# Mutating a minibinder against an anti-sigma factor antagonist

The starting design was an 80-residue helical minibinder that laid its first and third helices against a largely helical face of its target, an anti-sigma factor antagonist.

Target sequence: MSQGPRRLLRLETVDGVTVVSFVDTKIVTEEQIQEVGEQLYSLVEDEGHKSLLLNFGNVQYLSSAALGKLINLKKKVAAVKGKLKLCCIHPDLLEVFRITRLDQVFEIYPEEQTALDKF

Starting binder sequence: SNFTIKELAEFILEVIEEYIEESDEELSEKLSEIYNNLKEYLDKLDEDDEDDEDLYQALLDPILDAIDALREYIFERRRR

In silico complex, binder last:
Amino acid sequence: MSQGPRRLLRLETVDGVTVVSFVDTKIVTEEQIQEVGEQLYSLVEDEGHKSLLLNFGNVQYLSSAALGKLINLKKKVAAVKGKLKLCCIHPDLLEVFRITRLDQVFEIYPEEQTALDKF
Amino acid sequence: SNFTIKELAEFILEVIEEYIEESDEELSEKLSEIYNNLKEYLDKLDEDDEDDEDLYQALLDPILDAIDALREYIFERRRR
């Protein structure tokens, strides 16, 4: 009866790294934020992915609640001794990371290949 | 290396202090309220076990509120 979770992430495996892209350009509604978080957590907790690269190339805006999901994801990845990196964050969004010092919390790279080379 | 939620809260408090010093009276007062609220939650964590997940989540909420406020005030200030 119930339907599976909506697909809000696109996945690709590159040299053993799970590269995650986002379907939506803005992640702002309560429903989007909850589902994105659940799908990200499931990659680690249910599917056993330990090397995650989040590619934000399609993302123009993240609400602060969505940033909270990323903070929780980092904690979950650390619990399994995995690696979490971010890349391709647009300048306006990257400024939010800098202002809040989240750029010191996350490993952020300007391009996907640069991040992949560091895994 | 691992970060802690305490370290993030401390970073946010430092950022808020910088904007308080640069702000007019109205903005400074609002940022001070956010600072005091976040500081209160952080101080409670220092008195108790830091492994408590309920306390972790309780601290995360005021951190996100502070992030929201910084984004809103910075954008509003730049428009003026």

On binder helix 1, Phe11, Glu14, Val15 and Glu18 surrounded target Arg101, while Leu8 rested against target Ile71 and Leu102. Helix 3 stretched from Tyr56, beside target Asn72 and Lys75, to Arg78, which paired with target Glu95. Between them, binder Arg71 reached the target's Tyr61 loop. All structures and binding effects here were computed rather than measured, and may be mistaken.

Each trial mutated the reference, meaning the best design up to that point, and was compared with it.

Trial 1. Think of L64A+D68E+I74L as a neutral set of mutations for predicted binding. Binder Glu68 kept the hydrogen bond to target Ser64, and Leu74 still lay against target Ile99. The smaller Ala64 left target Gly68 and only grazed Ser64 and Ala65. New contacts around target Asn72 may have offset losses at Lys74, Thr100 and Arg101. The starting design remained the reference.

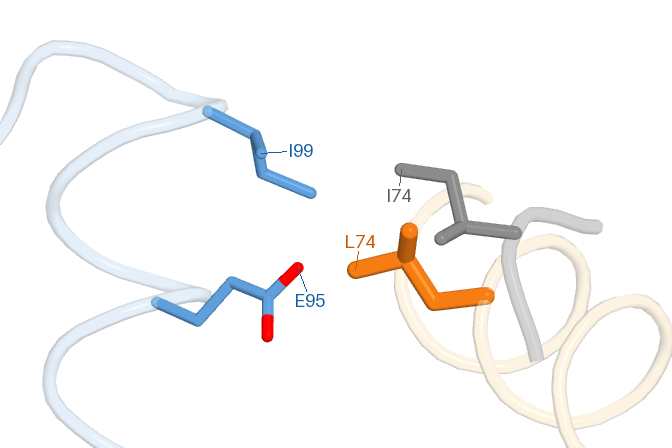
I74L beside target Glu95 and Ile99, with the old side chain gray, the new one orange and target residues blue. Dashes in these pictures mark polar contacts in a single prediction; the text counts only contacts that most of the models share.

Trial 2. Within the binder, the I5A+E14D+R71Q change decreased predicted affinity for the target. Previously, binder Ile5 had brushed target Ile71, Glu14 had formed a salt bridge with target Arg101, and Arg71 had hydrogen-bonded to target Tyr61, Ser64 and the Leu62 backbone. The variant could not be placed reliably and was dropped. Its shorter side chains may have fallen short of those partners, but no single mutation could be blamed.

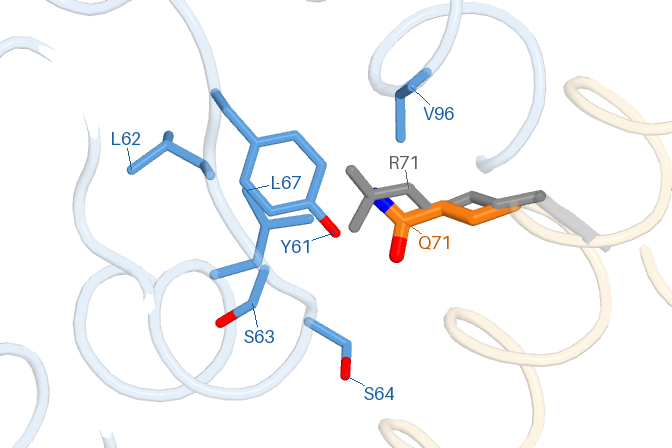
R71Q with target Tyr61, Leu62, Ser64 and Val96.

Trial 3. Per the model, R78K probably left recognition of the target intact. Lysine formed the same salt bridge with target Glu95 as arginine had, suggesting that either positive side chain served here. The reference was unchanged.

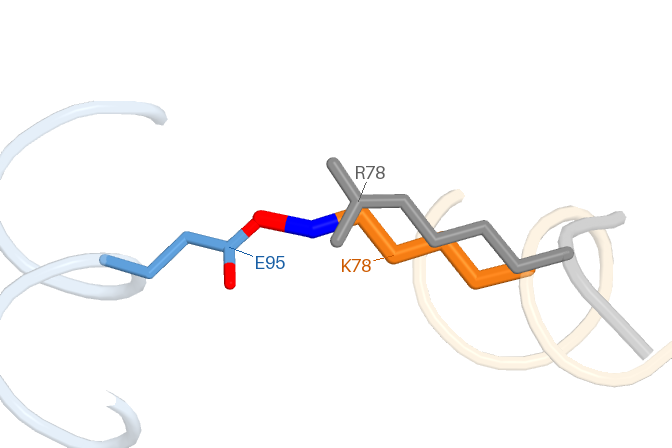
R78K beside target Glu95.

Trial 4. E14D+E18A+I67V amounted to a large downgrade in predicted binding. Both binder glutamates had paired with target Arg101, and Ile67 had leaned on target Thr100. No dependable arrangement of the complex emerged, and the variant was discarded. Shortening one acid and removing the other plausibly weakened the hold on the target's arginine, although the smaller valine could also have contributed.

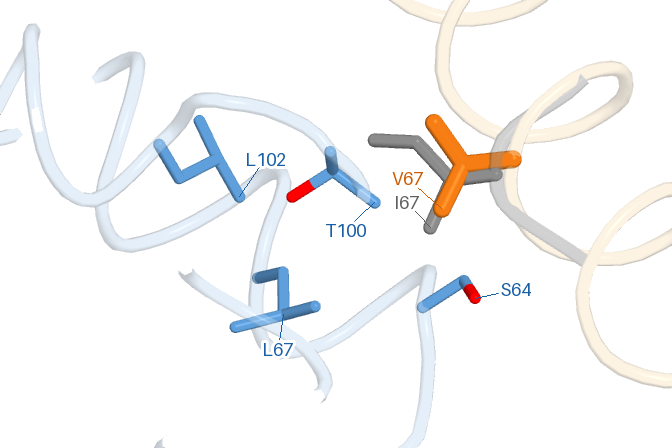
I67V, with the variant laid onto the reference's pose, near target Ser64, Leu67, Thr100 and Leu102.

Trial 5. The I12T change increased the binder's computed affinity for the target. Binder Ile12 had touched target Thr100, whereas the smaller, more polar threonine had no steady partner on the target. Binder Arg71 also lost its hydrogen bond to target Ser64, so the contacts did not explain the gain. I12T was carried into the new reference.

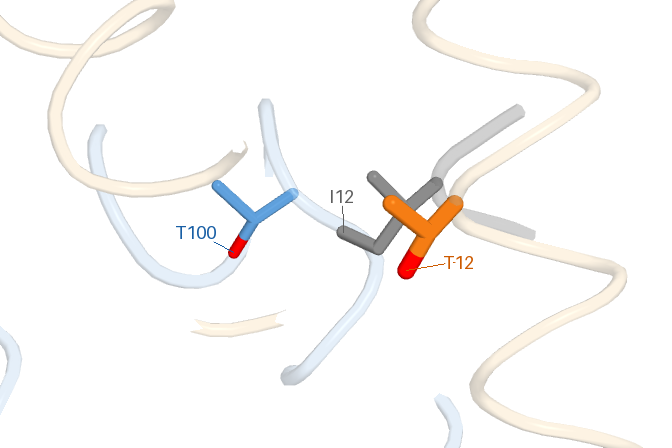
I12T near target Thr100.

Trial 6. According to the model, Y56W probably impaired recognition of the target. Like tyrosine, tryptophan hydrogen-bonded to target Asn72 and lay against Lys75. The bulkier ring may have fitted less comfortably, but the unchanged contacts offered no clear cause. The reference kept Tyr56.

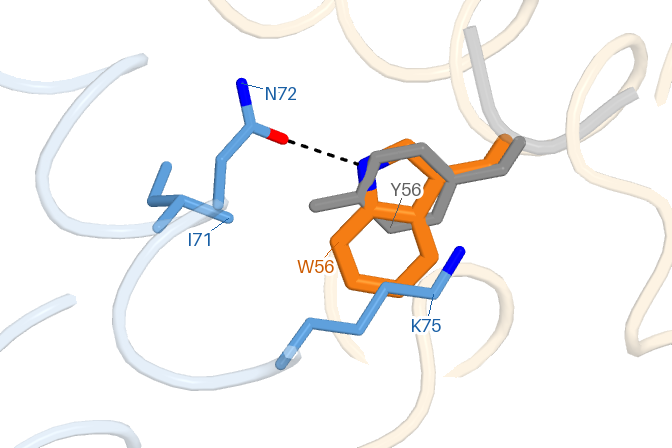
Y56W with target Ile71, Asn72 and Lys75.

Trial 7. Think of L8I+E14D+R71H as a major downgrade to modelled binding. Binder residue 8 shifted from target Ile71 and Leu102 to Val105, and Asp14 scarcely reached target Arg101. His71 retained contact with target Val96 but lost arginine's hydrogen bonds to Tyr61 and the Leu62 backbone. Binder Phe3 and Phe11 lost contacts too. The damage seemed spread over both helices, and none of these mutations was kept.

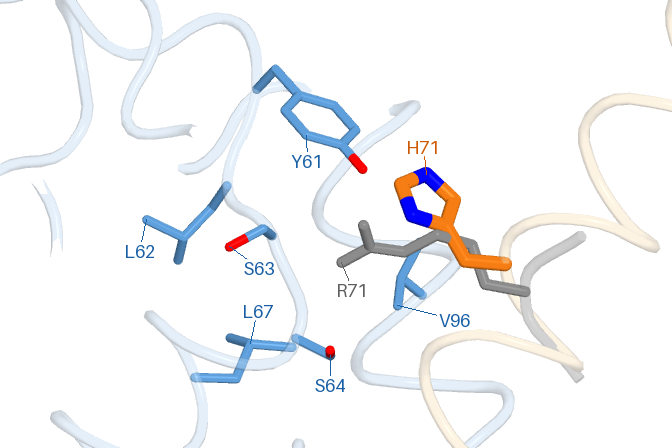
R71H with target Tyr61, Leu62, Ser64 and Val96.

Trial 8. Within the binder, V15K sharply decreased expected affinity. Valine had nestled against target Arg101, while lysine only skimmed Ile99. Binder Phe3 and Leu8 both lost target Ile71, and Phe3 picked up target Arg101, suggesting that the binder had shifted. A long, positive side chain beside a positive arginine was a likely cause. Val15 stayed.

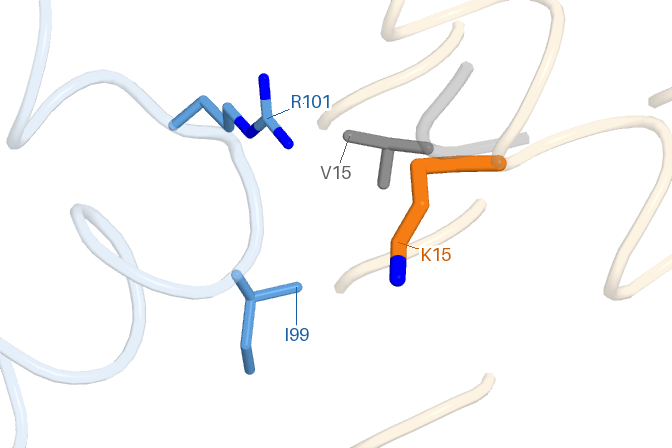
V15K beside target Ile99 and Arg101.

Trial 9. Per the model, Y56R+R71I+F75I probably impaired recognition severely. Binder Tyr56 had engaged target Asn72 and Lys75, and Arg71 the target's Tyr61 loop, while Phe75 had made no lasting contact. The variant had no trustworthy docked position and was set aside. Arg56 may have repelled target Lys75, and an isoleucine side chain could not supply arginine's hydrogen bonds, but these effects were not separable.

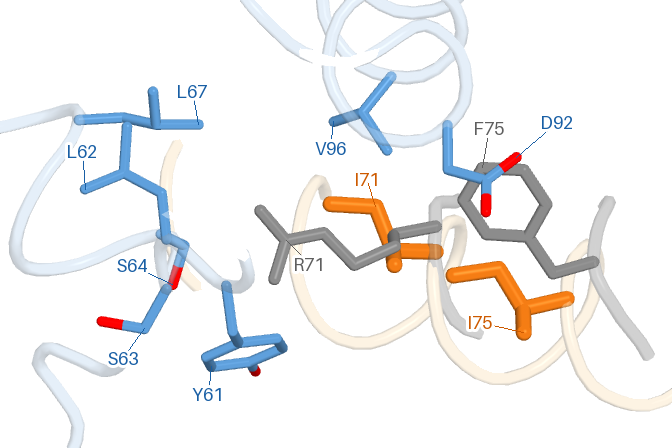
R71I+F75I with target Tyr61, Leu62, Ser64, Asp92 and Val96.

Trial 10. L64E came out as a steep downgrade to predicted binding. Glutamate sat against target Ser64 and Gly68, as leucine had in the reference. Elsewhere, binder Ile67 gained target Ser64, and Phe3 lost target Ile71 and Lys74. Burying a carboxylate strips away its water, and this patch apparently offered no charged partner to repay that cost. The binder kept Leu64.

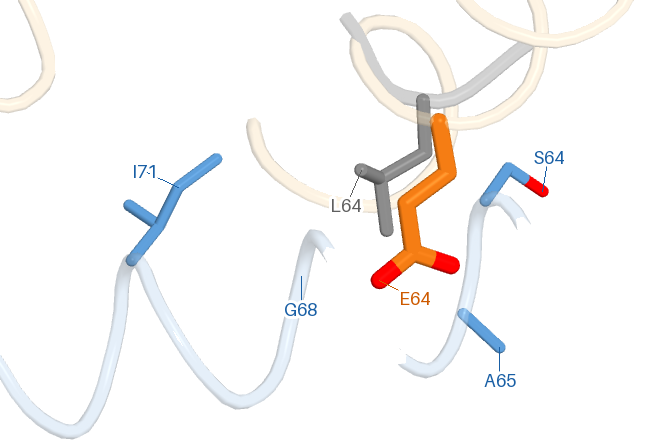
L64E with target Ser64, Ala65, Gly68 and Ile71.

Trial 11. The F11I+Y56D+R78S change raised the binder's predicted affinity. Ile11 preserved phenylalanine's contact with target Arg101, and Ser78 gave up the salt bridge to target Glu95. Asp56 exchanged tyrosine's contacts for a salt bridge with target Lys75, while binder Gln57 took over hydrogen bonding to target Asn72. Binder Phe3 also reached target Lys75, and Arg71 regained target Ser64. The new charge pair was a plausible contributor, though this trial did not isolate it. All three mutations joined I12T in the reference.

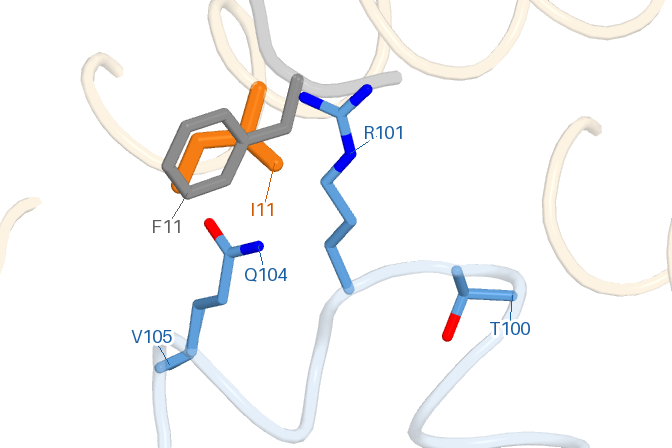
F11I with target Thr100, Arg101, Gln104 and Val105.

Trial 12. In the model, S78K probably left recognition much as it was. Serine had no stable partner on the target, whereas lysine formed salt bridges with target Asp92 and Glu95. Charge pairs exposed to water often add little, which may have been the case at this end of the helix. Ser78 remained.

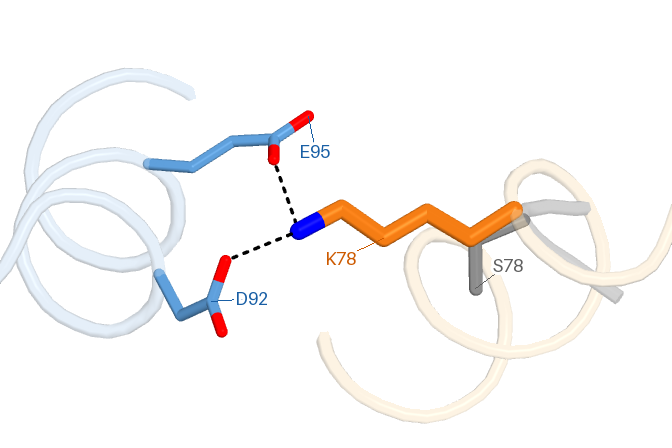
S78K beside target Asp92 and Glu95.

Trial 13. Think of D56W as a downgrade to computed binding. Tryptophan lay against target Ile71 and Lys75 and hydrogen-bonded to Asn72, but the salt bridge to Lys75 disappeared. Binder Gln57 lost target Asn72, Phe3 lost target Lys75, and Leu8 lost target Leu102. Tryptophan had now trailed both tyrosine and aspartate, suggesting that its bulk suited this site poorly. Asp56 was retained.

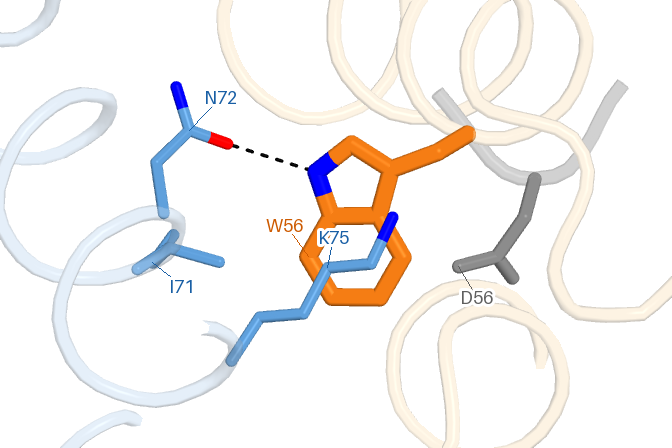
D56W with target Ile71, Asn72 and Lys75.

Trial 14. Within the binder, R71I lowered modelled affinity. Arginine had touched target Tyr61, Ser63 and Val96 and hydrogen-bonded to Ser64 and the Leu62 backbone. Isoleucine kept only Val96, and binder Leu8 lost target Leu102. This single mutation suggested that arginine's reach and polar tip mattered, in keeping with the earlier combinations that replaced it. Arg71 stayed.

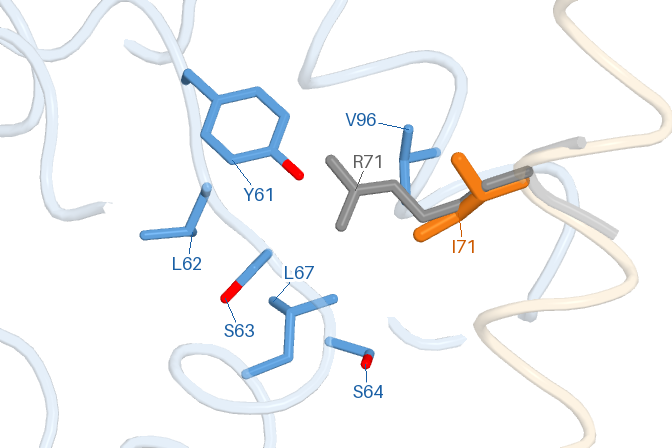
R71I with target Tyr61, Leu62, Ser63, Ser64 and Val96.

Trial 15. Per the model, D61N probably made little difference to recognition. Neither aspartate nor asparagine at binder position 61 held a steady contact with the target, so removing the charge presumably disturbed little. The reference stood.

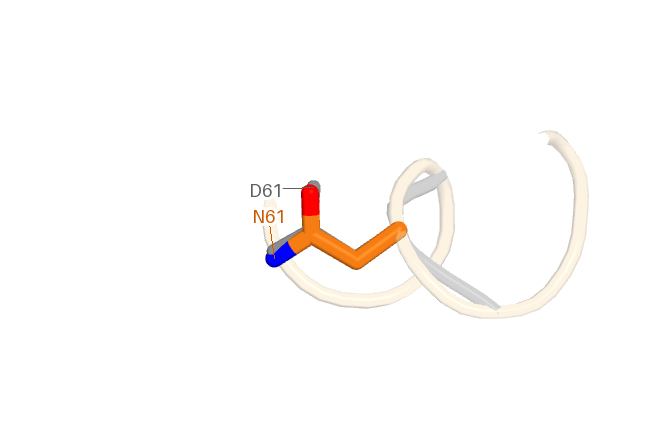
D61N, with no target residue close enough to be drawn.

Trial 16. I5K+V15L+I74S was a heavy downgrade to expected binding. Binder Ile5 had rested on target Ile71, Val15 on target Thr100 and Arg101, and Ile74 on target Glu95 and Ile99. The modelled variant settled into no reliable position and was rejected. Lysine and serine may have spoiled nonpolar contacts, and leucine may have crowded its site, but their shares of the loss were unknown.

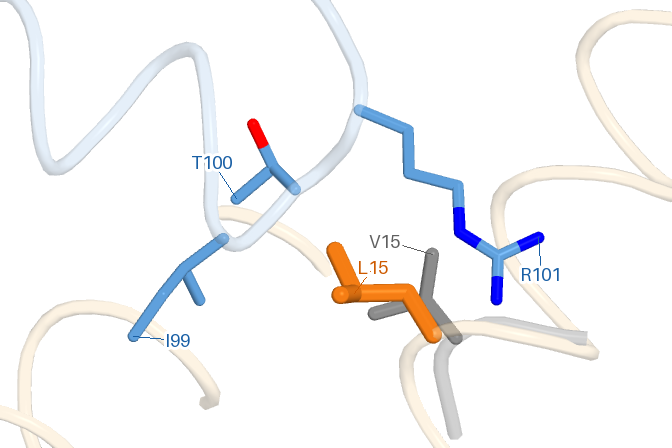
V15L, with the variant laid onto the reference's pose, near target Ile99, Thr100 and Arg101.

Trial 17. The I11Y+E18S+D68K change greatly reduced the binder's predicted affinity. Binder Ile11 had touched target Arg101, Glu18 had paired with that same arginine, and Asp68 had hydrogen-bonded to target Ser64. The variant's placement was too uncertain to reveal new contacts. Removing acids while adding bulk may have unsettled both helices, and the mutations were not kept.

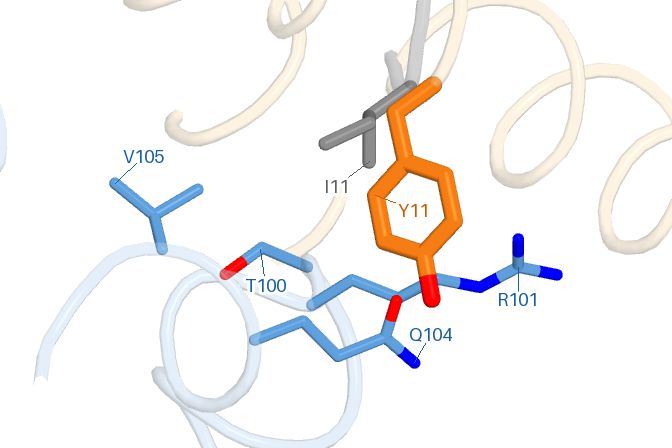
I11Y, with the variant laid onto the reference's pose, near target Thr100, Arg101, Gln104 and Val105.

The best design overall carried F11I+I12T+Y56D+R78S. Its predicted binding was far better than the starting design's, and its interface was modelled with confidence.

Final binder sequence: SNFTIKELAEITLEVIEEYIEESDEELSEKLSEIYNNLKEYLDKLDEDDEDDEDLDQALLDPILDAIDALREYIFERSRR

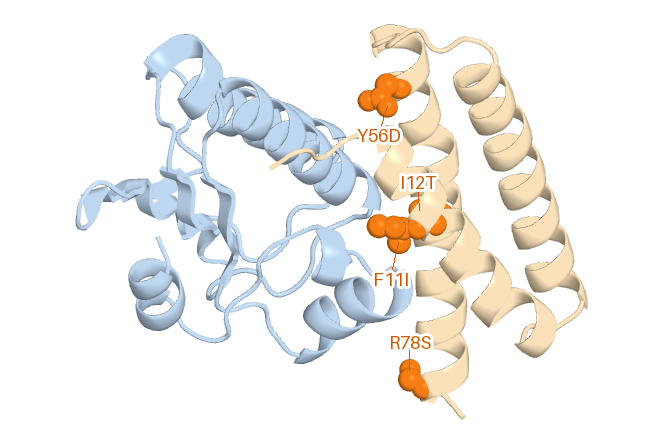
The final complex, with the target pale blue, the binder pale orange and the side chains that differ from the start as orange spheres.

The predictions favored a binder that surrounded target Arg101 with glutamates at positions 14 and 18 and nonpolar side chains at 11 and 15, although the glutamates were only ever changed alongside other residues. On helix 3, they favored arginine at 71 for the target's Tyr61 to Ser64 stretch, aspartate at 56 opposite target Lys75, and an uncharged residue such as leucine at 64. Nonpolar binder residues Phe3, Ile5 and Leu8 covered target Ile71, while Ile67 and Ile74 met target Thr100 and Ile99. Threonine was preferred to isoleucine at binder position 12 for reasons the contacts left unclear, and positions 61 and 78 tolerated the changes tried. The predictions argued against lysine at 15, glutamate at 64, tryptophan at 56 and shorter replacements for Arg71.